# Designing a minibinder for a DUF4352 protein

Our target is a DUF4352 domain-containing protein from Acetobacteraceae.

Target sequence: MTPAPAAAPAAVPVRAQANIPLGVTIVAKSLERGEDAVVVTVIASFDSRATNSVMLANEPTFLRYGEDQRLALRQPSENRDLRIRNGESMEGQLVFPGFLPPETREVTLDFNEGQDASDISAPGLSLRIPLPAAP

Starting binder: GDRIIVLTFPLSDDRAVVLVFEVDDDGRLFVLDRKRVKKDDADDLVKEFEDEYDAERLKPDSDDKALLITKDNTYIFRRDSDGNVNIFRR

Backbone model:
């Protein structure tokens, strides 16, 4: 009988979606409180007449909770800026080193802080993710 | 073919924002890179793209505005005080 490993964090399903007129749609599917990071699984798609690709994390990108607390996105090495080509979608994990307080009932993904939602290259976008009650 | 273009905005006395972008044969623009750098590094980056990729320079209209007119599109670039650059298509 194998002792339980350090508690493997359980990904909880979440239901959240946001879109902007440029043609970006983001769906959050699950959130996992890992040992030293919060991991959000998302599907992002891009369909636009305006440009050939978009970057979702070219400017600072955060998982926000409470009034002022933020966890910064760890830029993935294989797609640092979270680029999506026109007509494509990607599913991936967004990793935010740090911890959420256990009582947290909502987080917000803030993509490209400071950018206008109309920017054709790295639009600003926010996605609120309600969390289910603990236990 | 595709055109590689570099645009630099000053941000402070010794800082700049550099954008590198591509315009395809249909006149659509997408950004290859943008970053805040020291002005000396900005000059080096621009020269690197000019030498290696035949990039052209887009001259800004002011410290915080530039305009690019392509075949079917007009692109307006606006830098804010934090160095964010937004690109709007008309």
């Amino acid at each position: 009988m194998t002792p339980a490993p350090a508690a493997a964090p359980a990904a909880v399903p979440v239901r959240a979606q946001a879109n902007i007129p440029l043609g970006v749609t983001i769906v959050a599917k699950s959130l996992e409180r890992g040992e030293d990071a919060v991991v959000v699984t998302v599907i992002a798609s891009f369909d636009s007449r305006a440009t050939n690709s978009v970057m979702l994390a070219n400017e600072p990108t955060f998982l926000r909770y409470g009034e002022d607390q933020r966890l910064a996105l760890r830029q993935p090495s294989e797609n640092r800026d979270l680029r999506i080509r026109n007509g494509e979608s990607m599913e991936g994990q967004l990793v935010f080193p740090g911890f959420l307080p256990p009582e947290t009932r909502e987080v917000t993904l803030d993509f490209n802080e400071g950018q206008d939602a109309s920017d054709i290259s790295a639009p600003g976008l926010s996605l609120r993710i309600p969390l289910p009650a603990a236990p | 073919g595709d055109r590689i273009i570099v645009l630099t905005f000053p941000l402070s006395d010794d800082r700049a924002v550099v954008l590198v972008f591509e315009v395809d044969d249909d006149g659509r623009l997408f950004v290859l890179d943008r970053k805040r750098v020291k002005k000396d590094d900005a000059d080096d980056l621009v020269k690197e793209f000019e030498d290696e990729y035949d990039a052209e320079r887009l001259k800004p209209d002011s410290d915080d505005k530039a305009l690019l007119i392509t075949k079917d599109n007009t692109y307006i670039f606006r830098r804010d005080s934090d160095g964010n650059v937004n690109i709007f298509r008309r």

Every structure and outcome here is a computer prediction, with nothing measured at the bench.

## Strand 7 and the target loop

We begin with proline in place of the binder's Asn86, and computed binding goes down sharply from our baseline, the starting design. Asparagine hydrogen-bonds to the target's Gln115 and Asp116 backbone. Proline has neither its side-chain amide nor a backbone NH, which may explain why no reliable pose emerges.

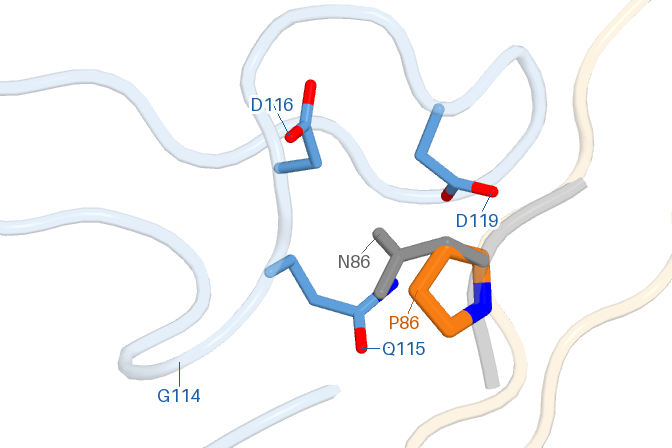
Proline (orange) in place of Asn86 (gray), overlaid on the baseline pose beside target Gln115 and Asp116 (blue). Only one of the repeated predictions is pictured each time, with dashes for its possible hydrogen bonds; the discussion ignores those that don't recur across predictions.

Next come asparagine in place of Asp82, proline in place of Asn86 and valine in place of Ile87. Computed binding again goes far down, with no dependable pose. Proline alone did that, so we learn little about its companions.

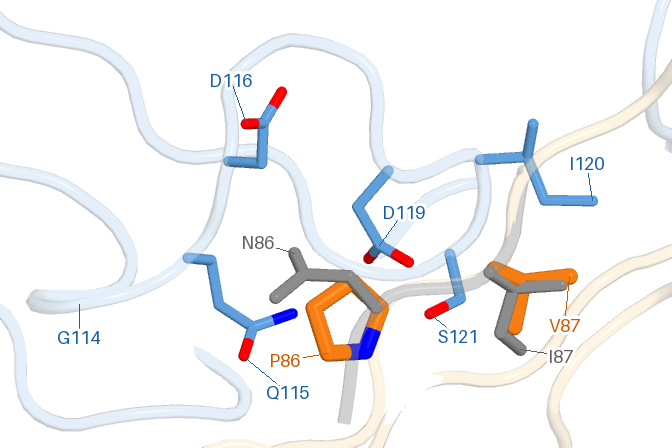
Pro86 and Val87, overlaid on the baseline pose near target Gln115, Asp119 and Ile120.

## Strand 3 and the approach to strand 7

With isoleucine in place of Leu29, computed binding goes down. The backbone hydrogen bond to target Thr51 survives and packing against target Ile120 appears, so the contacts don't explain the loss.

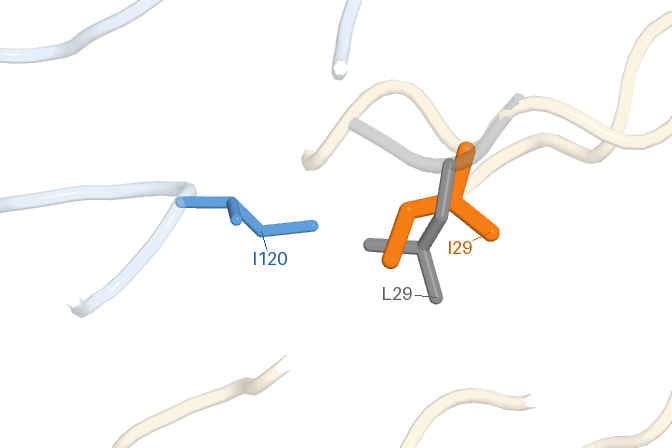
Isoleucine in place of Leu29, beside target Ile120.

Now take methionine in place of Arg28, aspartate in place of Phe30 and threonine in place of Ile69. Computed binding goes up, and this becomes the baseline. Where arginine only grazed the target, methionine rests against its Ala50 and Thr51. Aspartate adds a hydrogen bond to target Ser53 and a salt bridge to target Arg83, plausibly suiting this polar patch better than phenylalanine. Thr69 makes no lasting contact. We can't apportion the credit.

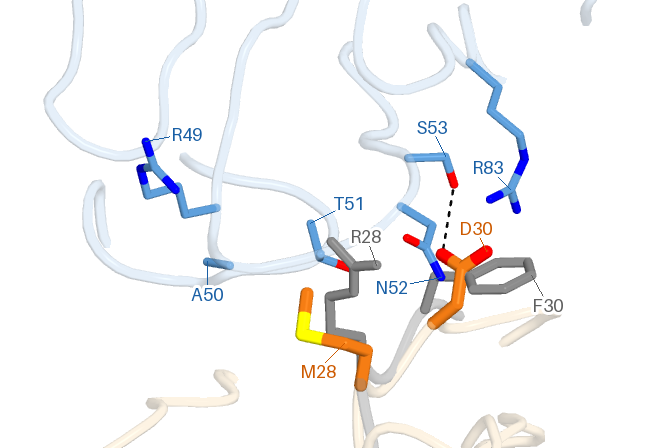
The Met28 and Asp30 edits, with target Ala50, Thr51, Ser53 and Arg83.

Alanine in place of Asp80, with asparagine in place of Asp82, sends computed binding up, and both edits carry forward. Neither new residue steadily touches the target, though the binder's Asn84 gains packing against target Glu59 and Gln115. Shedding negative charge near an acidic surface may help.

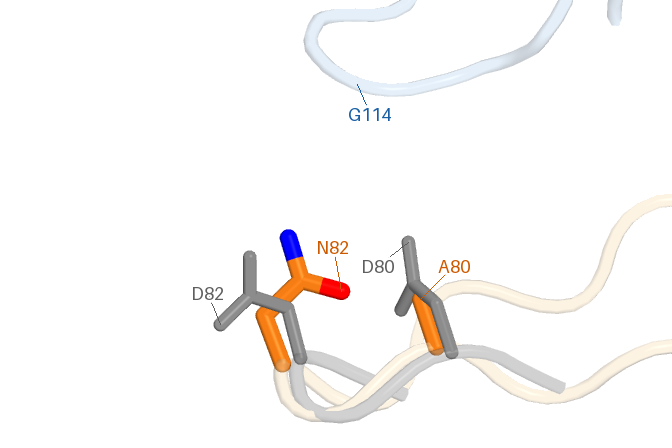
The Ala80 and Asn82 edits, with target Gly114.

## Across the binder's sheet

This step puts tyrosine in place of Met28, proline in place of Leu29 and arginine in place of Asn86. Computed binding goes down steeply. The old residues touched target Ala50, Thr51, Gln115 and Asp116; now there is no trustworthy pose to inspect. Proline may distort strand 3, but any of the edits could contribute.

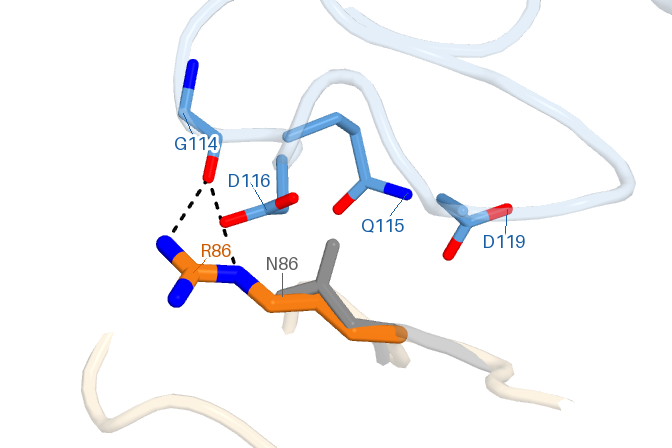
Arginine in place of Asn86, with target Gln115, Asp116 and Asp119.

With serine in place of Arg34 and glutamate in place of Tyr75, computed binding goes far down. Serine loses arginine's hydrogen bonds to target Asn58 and Ser121 and its salt bridge to Glu59. Glutamate loses tyrosine's packing against target Ile120, and the binder shifts.

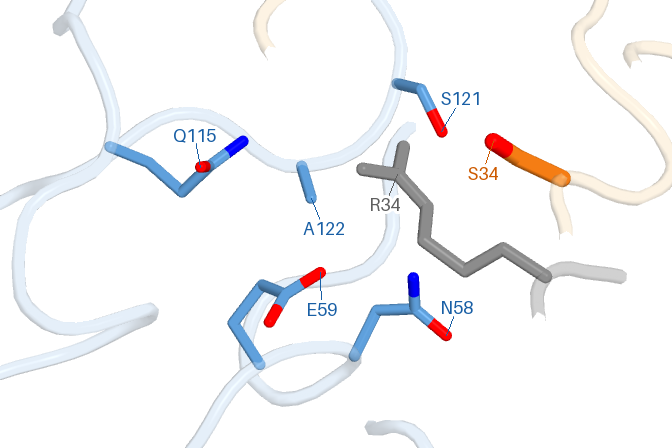
Serine in place of Arg34, with target Asn58, Glu59 and Ser121.

Consider threonine in place of Leu29, isoleucine in place of Val85 and lysine in place of Arg89. Computed binding goes down. Threonine adds hydrogen bonds around target Thr51, and isoleucine keeps the backbone bond to target Gln115. Lysine, however, trades the target's Arg49 and Ala50 for Ile120, and binder Asp24 releases target Asn52. Those losses may outweigh the new bonds.

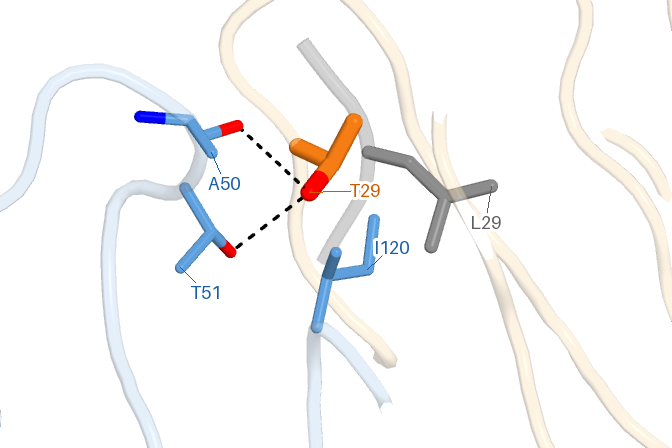
Threonine in place of Leu29, with target Ala50, Thr51 and Ile120.

## Around the target's Gln115

Serine in place of Asn84 takes computed binding a long way down. Asparagine hydrogen-bonds to the target's Glu113 backbone and Gln115, while serine merely brushes Glu59 and Gln115. In this pose, it seems too short.

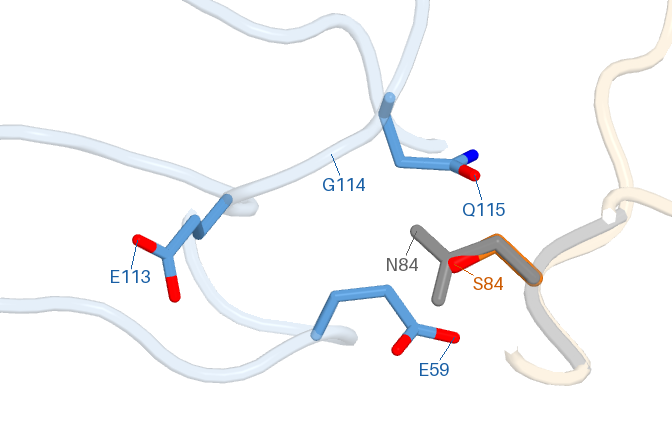
Serine in place of Asn84, with target Glu59, Glu113 and Gln115.

Pair isoleucine in place of Leu29 with serine in place of Asn84, and computed binding goes down heavily. Serine does bond to target Gln115 here, and isoleucine reaches target Ile120, but the bond to target Glu113 is still missing.

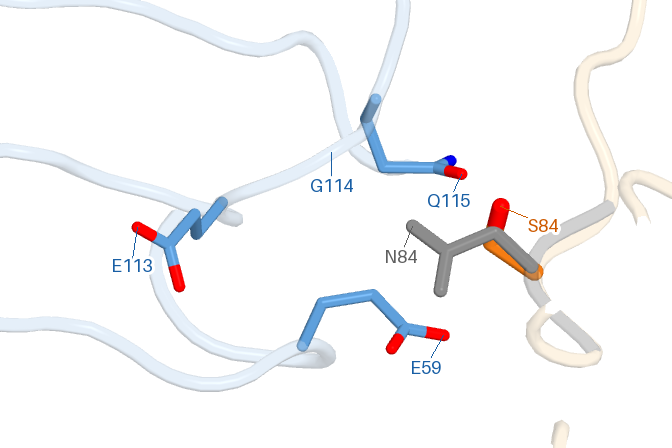
The Ser84 edit of this pair, with target Glu113 and Gln115.

Next we have lysine in place of Glu52 and proline in place of Asn86. Computed binding goes sharply down. Binder position 52, in the helix, has no steady target contact either way. Proline forfeits asparagine's hydrogen bonds, and neighbouring Asn84 and Val85 lose bonds to target Glu113 and Gln115, suggesting that the disruption spreads along the strand.

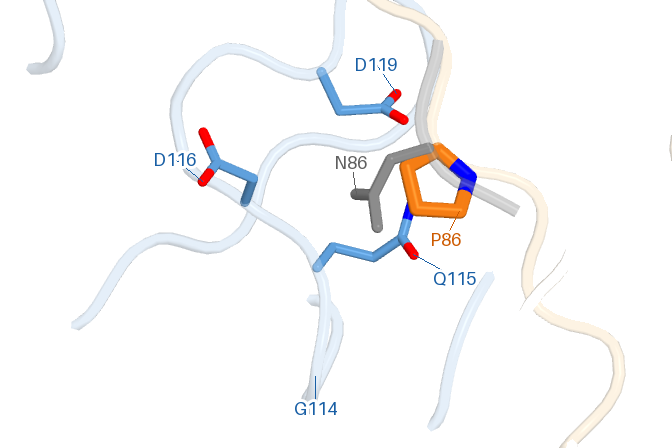
Proline in place of Asn86, with target Gln115, Asp116 and Asp119.

## Side chains along strands 3 and 7

Tyrosine in place of Asp30, alanine in place of Val31 and tryptophan in place of Arg36 together drive computed binding far down. Tyrosine gives up hydrogen bonding to target Ser53, and little alanine loses packing against target Met55 and Ser121. Tryptophan touches target Glu59 but, being uncharged, cannot keep the salt bridge.

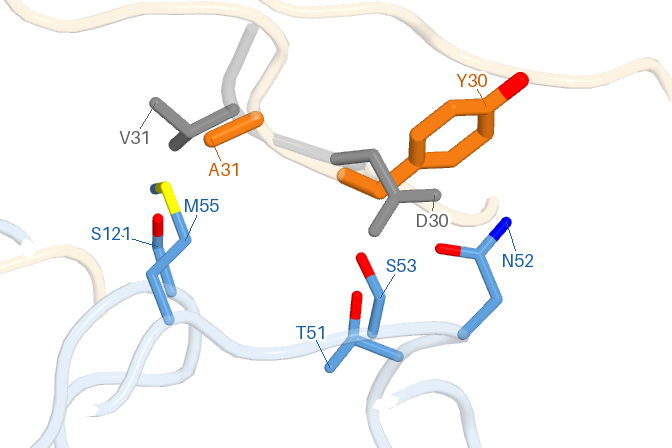
The Tyr30 and Ala31 edits, with target Asn52, Ser53, Met55 and Ser121.

With tyrosine in place of Asn86 and methionine in place of Phe88, computed binding goes down greatly. Tyrosine bonds to target Ser118 instead of Gln115 and Asp116, and methionine loses the ring's packing against target Asp116 and Ser118. Either change could be responsible.

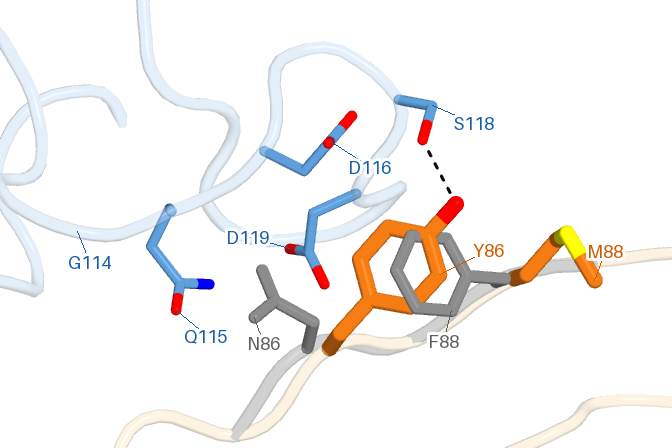
The Tyr86 and Met88 edits, with target Gln115, Asp116 and Ser118.

Now glutamate stands in place of Asp30, and aspartate in place of Arg36. Computed binding goes far down. Glutamate still bonds to target Ser53 and forms salt bridges with the target's Arg83 and Arg85. Aspartate loses the bridge to target Glu59, making that charge reversal the likelier cause.

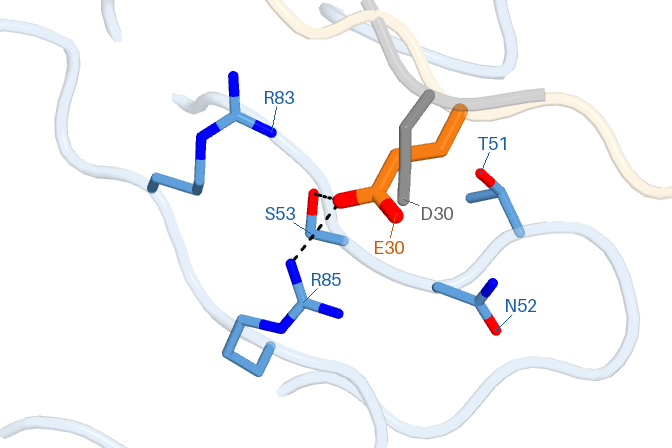
Glutamate in place of Asp30, with target Ser53, Arg83 and Arg85.

This step combines glutamate in place of Asp24, valine in place of Leu29 and asparagine in place of Arg89. Down goes computed binding, by a wide margin. Each edit removes a hydrogen bond to the same target loop, at Asn52, Thr51 and Arg49 respectively.

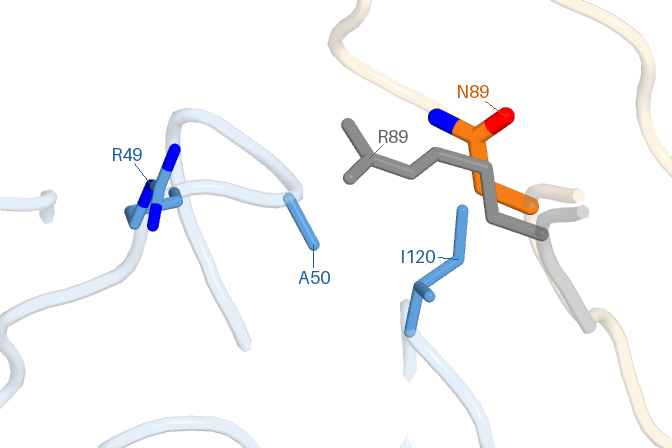
Asparagine in place of Arg89, with target Arg49, Ala50 and Ile120.

## The target loop from Glu113 to Ile120

With valine in place of Ile87 alone, computed binding goes up, giving us a new baseline. Valine preserves the backbone bonds to target Asp119 and Ile120 and still lies against Ile120. Binder Arg89 now touches that isoleucine too, and binder Asn82 bonds to the target's Gly114 backbone. Perhaps the smaller side chain allows a closer fit.

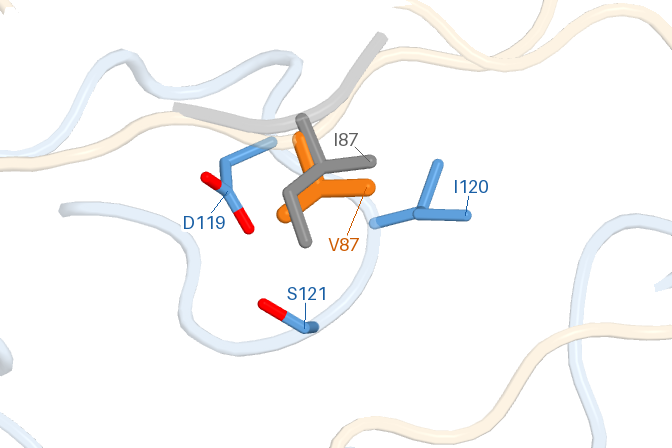
Valine in place of Ile87, with target Asp119, Ile120 and Ser121.

Serine in place of Asn84, plus proline in place of Asn86, sends computed binding steeply down. Both positions lose their hydrogen bonds to target Gln115. Serine finds target Asp116 and Asp119, but the binder moves, and strand 3 loses contacts with target Thr51, Met55 and Arg83.

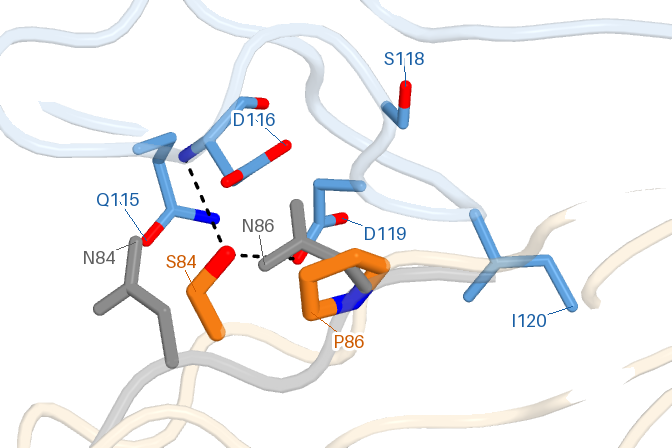
The Ser84 and Pro86 edits near target Gln115, Asp116 and Asp119, with the old binder overlaid on the new pose.

On this baseline, serine in place of Asn84 by itself takes computed binding far down. The bonds to target Glu113 and Gln115 vanish, and the binder's Asn82 and Asn86 lose hydrogen bonds too, suggesting these asparagines support one another.

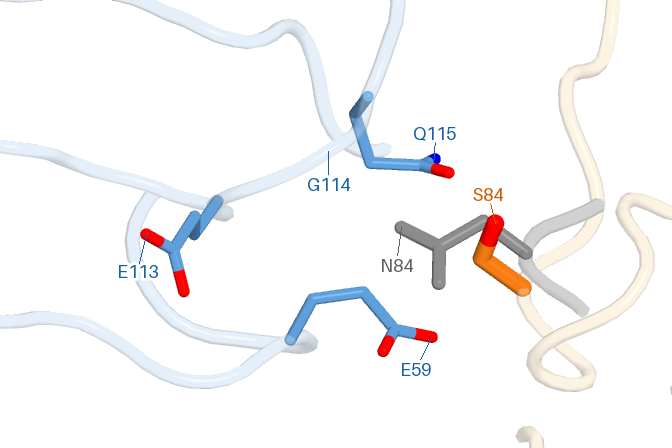
Serine in place of Asn84, with target Glu113, Gly114 and Gln115.

With leucine in place of Val17 and serine in place of Asn84, computed binding holds about level, and the baseline stays. Leucine has no steady target contact, yet the pose shifts and serine bonds to the target's Asp116 backbone. The new arrangement may compensate for losing asparagine, though the contacts don't reveal leucine's role.

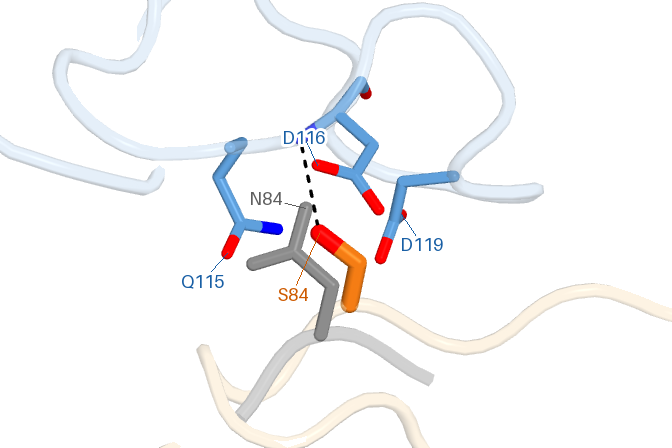
The Ser84 edit near target Gln115, Asp116 and Asp119, with the old binder overlaid on the new pose.

## The whole interface

The best design carries Met28, Asp30, Thr69, Ala80, Asn82 and Val87, and its computed binding is far above that of the starting design.

Final binder: GDRIIVLTFPLSDDRAVVLVFEVDDDGMLDVLDRKRVKKDDADDLVKEFEDEYDAERLKPDSDDKALLTTKDNTYIFRRASNGNVNVFRR

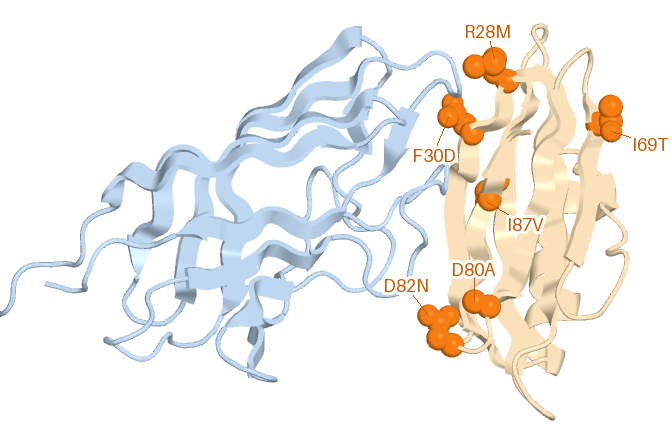
The final complex, with the target pale blue, the binder pale orange and the edited side chains as orange spheres.

So what does this target want? On binder strand 7, the predictions favor asparagines at 84 and 86, hydrogen-bonding around target Gln115, and a compact valine at 87 against target Ile120. On strand 3, they prefer leucine to isoleucine at 29. Single edits support each of these choices.

The remaining preferences come from combined edits and are less certain. The predictions favor packing from the binder's Met28, Val31, Tyr75 and Phe88, and hydrogen-bonding aspartates at 24 and 30. They also favor arginines at 34 and 36 facing target Glu59, another at 89 reaching the target's Arg49 backbone, and neutral residues at 80 and 82.

They argue against proline in the contacting strands, acidic residues at 36 or 75, and serine at 84, which is tolerated only alongside Leu17 in a shifted pose. Extra contacts are no guarantee, either: several steps add them while computed binding goes down.